Mutational analysis of a minibinder against a Sel1 repeat family protein

The target is a Sel1 repeat family protein from Fusicatenibacter faecihominis, possibly a single domain of it.

Target sequence: MGDMYANGQLGEPDYSKAIELYKQAANNEYGLAMLRLGRTYENGWYDTEINLEEALKWYQLAADQDYDWAQECVDRVESALQNAAEDS

Starting binder sequence: SKLEKKKKRLIKKAQKIIDVLTSLAAELKKLPGATKKLVHQIPDKIMSLVDLISNAKKKPAKEAIKELKKIIEQEKKVKKFIKKAIKKAKQ

Structure prediction before any mutation:
């Protein structure tokens, strides 16, 4: 675990690794991880860029598995995507 | 059924507070005075609360109500934290 700070740097956060761990958990059908990824991309957290299409993918996967709260998130992001398309 | 109605009401309240926290986090992120470390602490706090709400929802109503009340108190503390950070970042 100490070498997760690779290249001799210690204590620097590696947000890409946090996202990778969330993806691994989501691929194991852990619904909280799917919601975490959706919120990450919806809000641009952990140095990600906001990506509503990616957020929708993760929220839809959680909703397909009937994880609570997920459908509200799908509806919110779909509405945001529709508004963005109409503005362009 | 009385307890189930109270459980449902508290879940809805806790979820609404998550939305408030998320909006406050977005406000903070836009401010040039906000440090990167501070901005990145807030997603972890919010996601931990989301996990707690999801877990409480799986429990029987009496137990879930106790946990949801604690979760809502924690949400209020995170809200105060973010508002304080916004105020500092605007200085």
């Amino acid at each position: 675990m100490g070498d997760m700070y690779a290249n001799g740097q210690l204590g620097e956060p590696d947000y890409s690794k946090a996202i990778e761990l969330y993806k691994q958990a989501a691929n194991n059908e852990y619904g909280l991880a799917m919601l975490r990824l959706g919120r990450t991309y919806e809000n641009g957290w952990y140095d990600t860029e906001i990506n509503l299409e990616e957020a929708l993918k993760w929220y839809q996967l959680a909703a397909d598995q009937d994880y609570d709260w997920a459908q509200e998130c799908v509806d919110r992001v779909e509405s945001a995507l529709q508004n963005a398309a109409e503005d362009s | 059924s009385k307890l189930e109605k109270k459980k449902k009401r508290l879940i809805k309240k806790a979820q609404k507070i998550i939305d408030v926290l998320t909006s406050l986090a977005a406000e903070l992120k836009k401010l040039p005075g906000a440090t990167k470390k501070l901005v990145h602490q807030i997603p972890d706090k919010i996601m931990s609360l989301v996990d707690l709400i999801s877990n409480a929802k799986k429990k029987p109503a009496k137990e879930a109500i106790k946990e949801l009340k604690k979760i809502i108190e924690q949400e209020k503390k995170v809200k105060k934290f973010i508002k304080k950070a916004i105020k500092k970042a605007k200085q």

All structures and effects described here come from computational prediction, not from measurement.

Trial 1 makes four binder mutations: I to F at position 18, T to L at 22, S to G at 54 and N to Q at 55. With these, the binder is expected to bind less tightly than its parent, the starting design. In the parent, I18 in the first helix rests on target W69, while the other three residues only graze the target. The variant cannot be docked with confidence, so the responsible mutation is unknown.

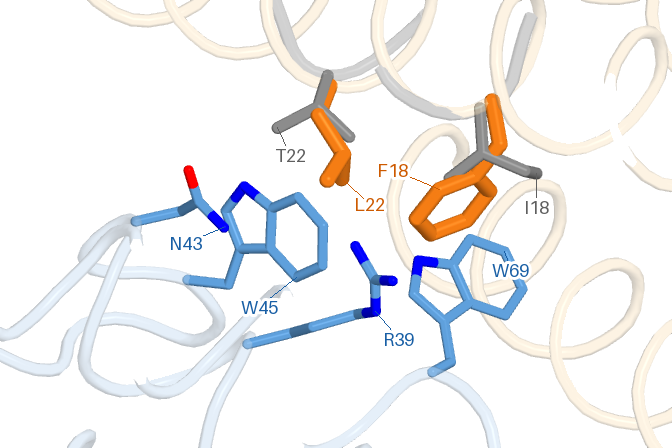
T to L at 22 and I to F at 18, laid onto the parent's pose near target R39, N43, W45 and W69, with old side chains gray, new ones orange and target residues blue. Dashes in these pictures mark polar contacts in a single prediction; the text counts only contacts that most of the models share.

Trial 2 changes Q to I at position 15 and D to K at 51. For this binder, the pair is predicted to hinder binding. Binder Q15 lies against target W69, and D51, in the second helix, touches target L32 and forms a salt bridge with R36. No reliable pose emerges. Lysine might repel that arginine, but the mutations are not tested separately.

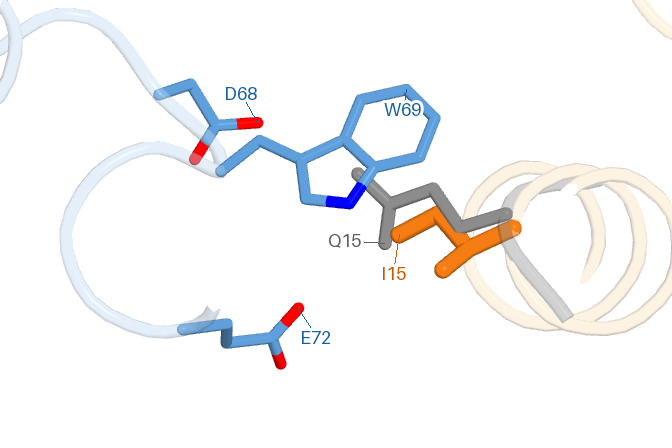
Q to I at 15, laid onto the parent's pose near target D68, W69 and E72.

Trial 3 changes Q to R at position 15. With this mutation, the modelled binder may well bind the target more avidly. Arginine keeps the packing on target W69 and adds a salt bridge to D68. Its long, positively charged side chain appears to suit an aromatic ring with an acid beside it, even though binder M47 loses contact with target Y46. This variant becomes the parent.

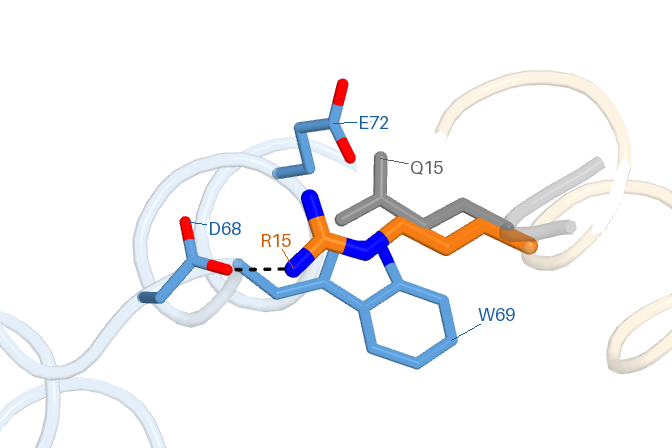
Q to R at 15, with target D68, W69 and E72.

Trial 4 combines T to I at position 22, K to F at 29, K to L at 37 and D to E at 51. In the prediction, the set appears to compromise binding severely. Binder K29 donates a hydrogen bond to the backbone of target G44, which a phenylalanine side chain cannot do. T22 and K37 make little or no contact, and D51 rests on target L32. Without a dependable pose, the lost hydrogen bond is only one possible cause.

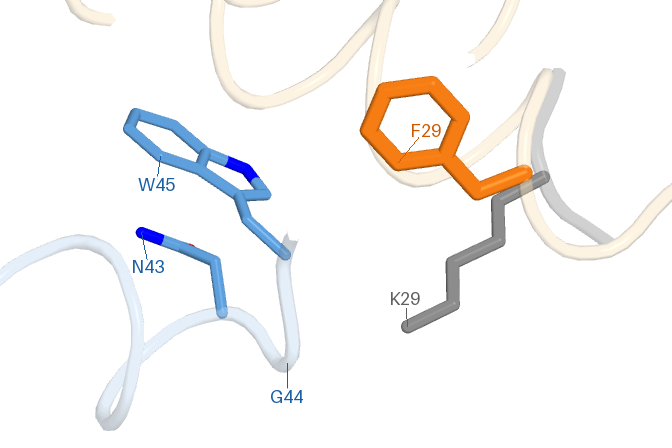
K to F at 29, laid onto the parent's pose near target N43, G44 and W45.

Trial 5 changes H to S at position 40 and D to K at 44. With both, the binder is expected to bind more weakly. Binder H40 packs against target Y15, Y46 and D47 and hydrogen-bonds to D47, whereas the small serine only brushes Y15. Lysine at 44 removes a like-charge pairing with target D3 and touches N7, but gives up the hydrogen bond to Y46. The lost contacts may outweigh the electrostatic relief.

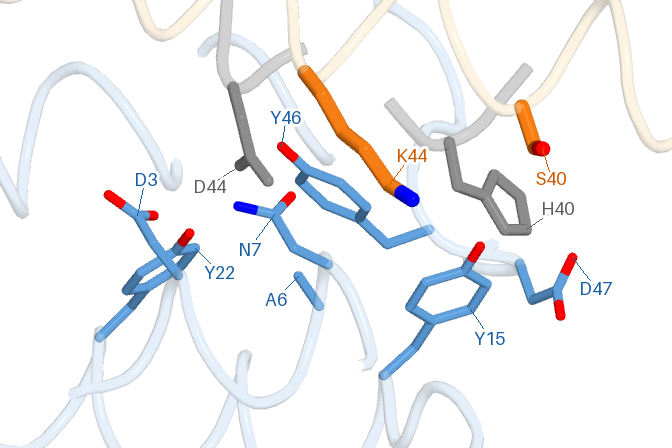
D to K at 44 and H to S at 40, with target D3, N7, Y15, Y46 and D47.

Trial 6 changes M to W at position 47, in the second helix. For this binder, the mutation is computed to hinder binding. Methionine lies across target R36 and W45. Tryptophan keeps R36 and reaches L35 but leaves W45, and binder D51 comes away from target L32. A flexible chain probably fits this surface better than a broad, rigid ring.

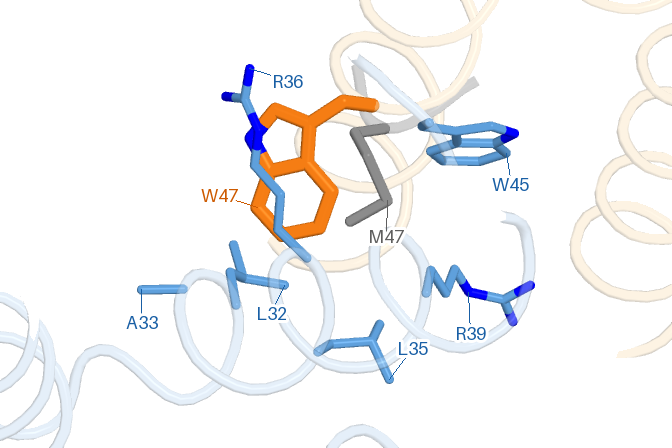
M to W at 47, with target L32, L35, R36 and W45.

Trial 7 changes R to V at position 15. With valine, the modelled binder may well bind less avidly. It still touches target W69, but is short and uncharged, and the salt bridge to D68 disappears. The pose shifts: binder I18 leaves target W69 and H40 leaves Y46, while T22 meets W45 and M47 regains Y46. Hydrophobic contact with W69 alone seems insufficient at this position.

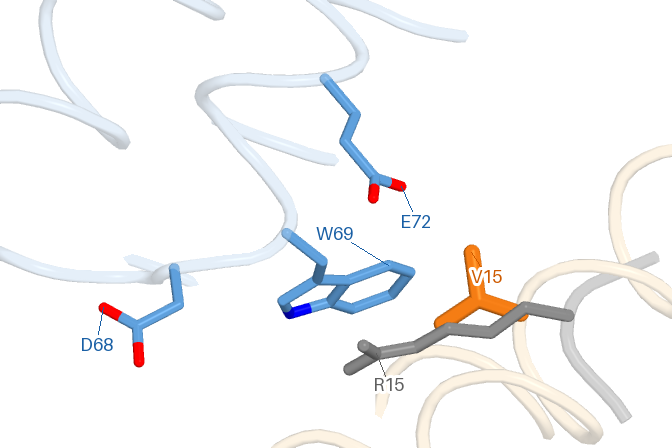
R to V at 15, with target D68, W69 and E72.

Trial 8 changes I to E at position 18. According to the calculation, this appears to compromise binding. Glutamate trades packing on target W69 for a salt bridge with R39. Binder R15 gains a salt bridge to target E72, M47 meets R39 and I53 meets W69, while H40 loses Y46. These gains leave the result hard to explain, although placing a charge where a hydrophobic group covered the tryptophan may be costly.

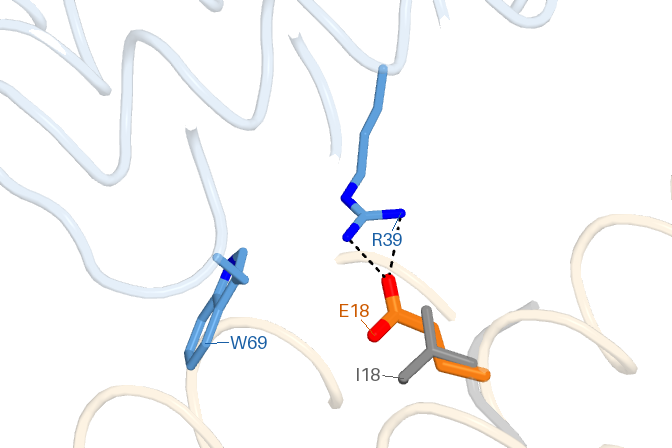
I to E at 18, with target R39 and W69.

Trial 9 combines K to T at position 29, H to Q at 40, D to Y at 44 and D to N at 51. With these, the binder is expected to bind far less tightly. In the parent, the first three residues hydrogen-bond to target G44, D47 and Y46, respectively, and D51 touches L32. Disturbing several polar anchors together could account for the loss, but the variant's placement is too uncertain to tell.

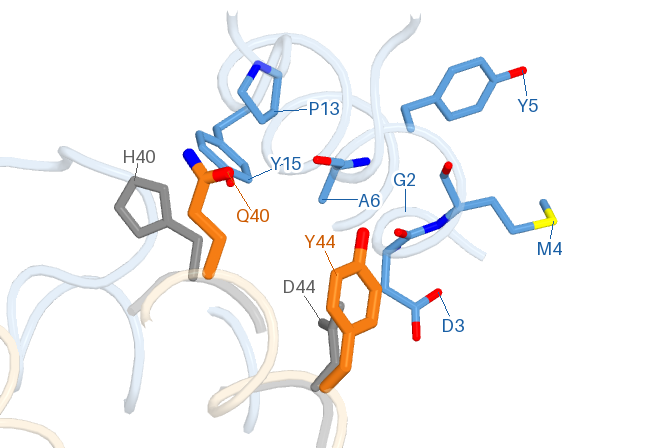
D to Y at 44 and H to Q at 40, laid onto the parent's pose near target D3, A6 and Y15.

Trial 10 combines K to R at position 36, D to S at 44, V to D at 50 and K to R at 57. For this binder, the set is predicted to hinder binding greatly. The new arginines preserve salt bridges to target D47 and D68, and S44 makes a backbone hydrogen bond with Y46. Binder D50 pairs with target R39 while remaining against W69, as valine was. The pose shifts, and binder I18 loses W69 as I53 gains it. Burying an acid at 50 is a plausible but unisolated cause.

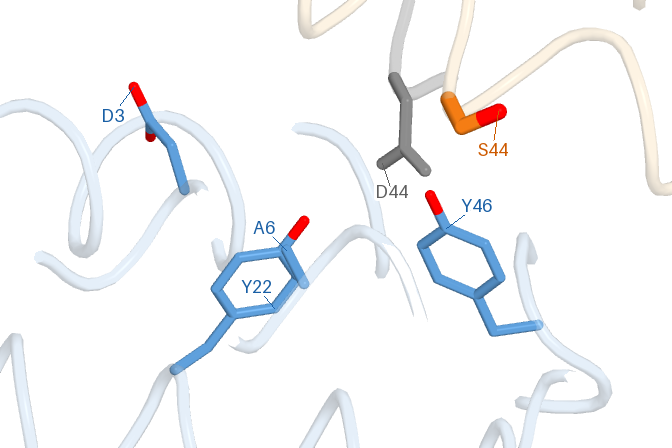
D to S at 44, with target D3, A6, Y22 and Y46.

Trial 11 combines H to N at position 40, V to M at 50, D to A at 51 and S to D at 54. With these, the modelled binder may well bind more avidly. Where valine touches only target W69, methionine also spans L32, L35 and R39. Binder D54 retains serine's hydrogen bond to target Y67 and adds packing on it. Elsewhere, binder T22 settles on target W45, and M47 gains a backbone hydrogen bond with R36. N40 and A51 make only glancing contact, so the original residues there are dispensable in this combination. Fuller hydrophobic coverage may explain the gain, though no mutation is isolated. All four pass into the new parent.

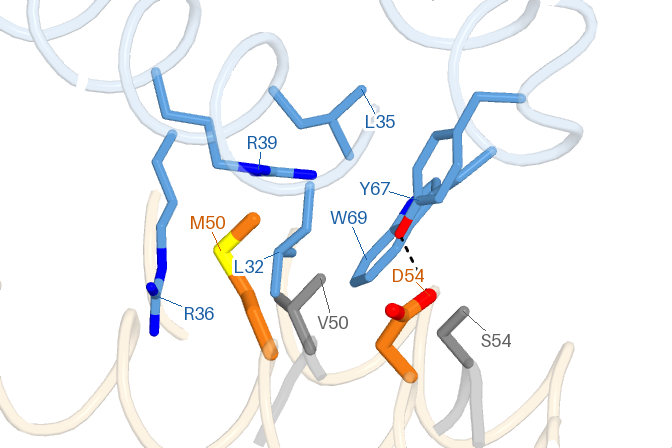
V to M at 50 and S to D at 54, with target L32, L35, R39, Y67 and W69.

Trial 12 combines R to K at position 15, I to A at 18, P to A at 43 and M to T at 50. In the model, the set appears to compromise binding severely. Binder K15, A18 and A43 keep their predecessors' partners, but T50 no longer reaches target L32 or L35. The pose shifts, bringing binder N40 to target Y46 but breaking the D19 salt bridge to target R39 and the hydrogen bonds of M47 and D54. Shrinking several side chains probably leaves the interface underfilled.

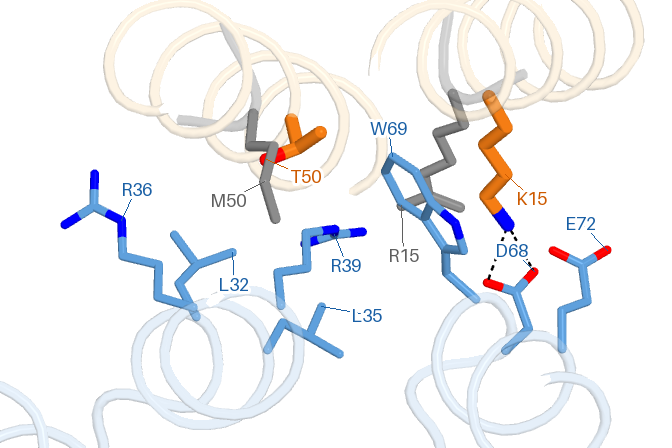
M to T at 50 and R to K at 15, with target L32, L35, R39, D68 and W69.

Trial 13 changes R to E at position 15 and D to V at 19. With both, the binder is expected to bind much less tightly. In the parent, R15 pairs with target D68, and D19 pairs with target R39 and R76. The variant has no trustworthy pose, but glutamate would face a like charge and valine cannot form salt bridges, so either could contribute.

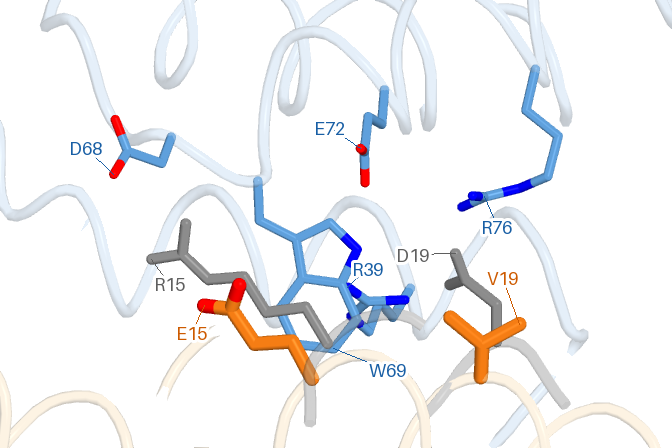
R to E at 15 and D to V at 19, laid onto the parent's pose near target R39, D68, W69 and R76.

Trial 14 changes I to V at position 11. For this binder, the mutation is predicted to be roughly binding-neutral. Neither residue makes persistent contact with the target, so trimming a methyl group presumably matters little. The parent is retained.

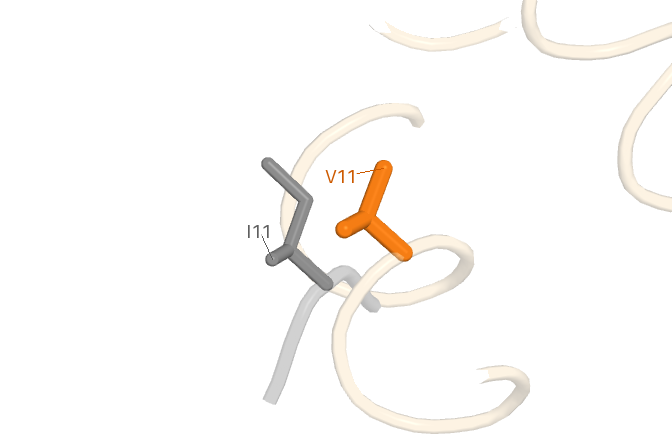
I to V at 11, with no target residue near enough to be drawn.

Trial 15 changes R to K at position 15 and D to Y at 54. With this pair, the modelled binder may well bind far less avidly. Lysine preserves the contacts with target D68 and W69, while tyrosine lies on target L32 and forfeits the hydrogen bond and packing with Y67. That points toward position 54, although K15 also appears in the much weaker prediction of trial 12 and cannot be cleared.

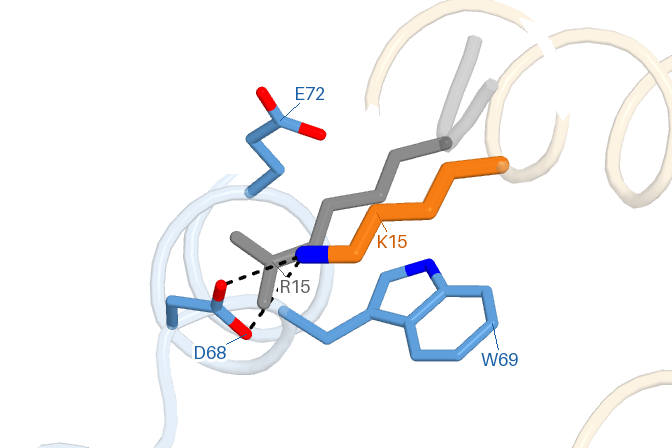
R to K at 15, with target D68, W69 and E72.

Trial 16 changes R to F at position 15 and T to A at 22. In the prediction, the pair appears to boost binding. Phenylalanine gives up the salt bridge but packs against target L35, Y67, D68 and W69. Alanine loses a hydrogen bond to target R39 and stays on W45. Binder K12 and K16 now contact target W69 in place of I18 and M50, and I11 reaches D68. The ring plausibly fills space that valine could not, though its effect is not separated from that of A22. Both mutations are kept.

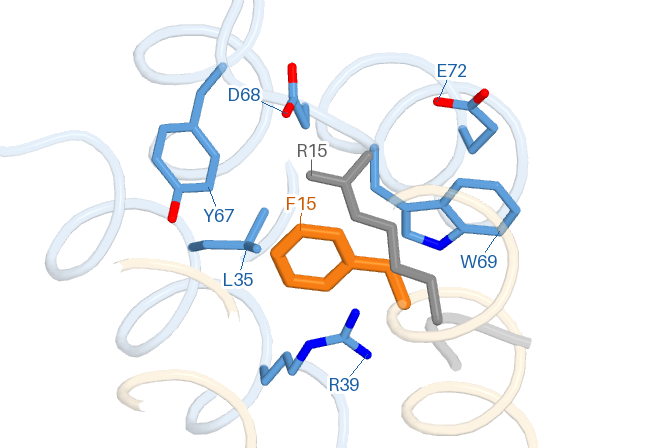
R to F at 15, with target L35, Y67, D68 and W69.

This last variant is the best overall, with a confidently modelled interface and predicted binding far better than at the start. It carries the new residues F15, A22, N40, M50, A51 and D54.

Final binder sequence: SKLEKKKKRLIKKAFKIIDVLASLAAELKKLPGATKKLVNQIPDKIMSLMALIDNAKKKPAKEAIKELKKIIEQEKKVKKFIKKAIKKAKQ

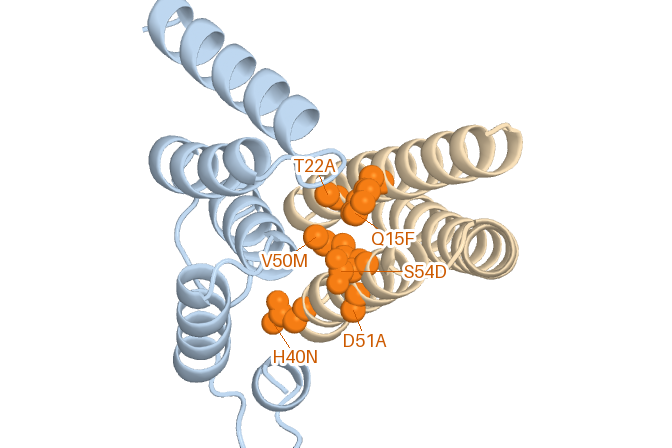
The final complex, with the target pale blue, the binder pale orange and side chains that differ from the start as orange spheres.

The predictions favor a binder that covers the target's hydrophobic and aromatic residues with side chains of sufficient reach. Binder position 15 does best with a large residue beside target D68 and W69: arginine, or phenylalanine when accompanied by A22. Flexible methionines suit position 47, over target R36, W45 and Y46, and position 50, over L32, L35, R36 and R39. Binder A22, P43 and I46 complete the packing on target W45. The best design also keeps polar anchors, none tested alone: binder D19 to target R39 and R76, K29 to the G44 backbone, D44 to Y46, D54 to Y67 and K57 to D68.

The predictions disfavor valine at binder position 15, glutamate at 18 and tryptophan at 47. Less certainly, because other mutations accompany them, they argue against an acid at 15, a short polar residue at 50, and loss of the aspartates at 19, 44 and 54. An added salt bridge does not by itself ensure better predicted binding, particularly when its charge replaces a hydrophobic group beside target W69.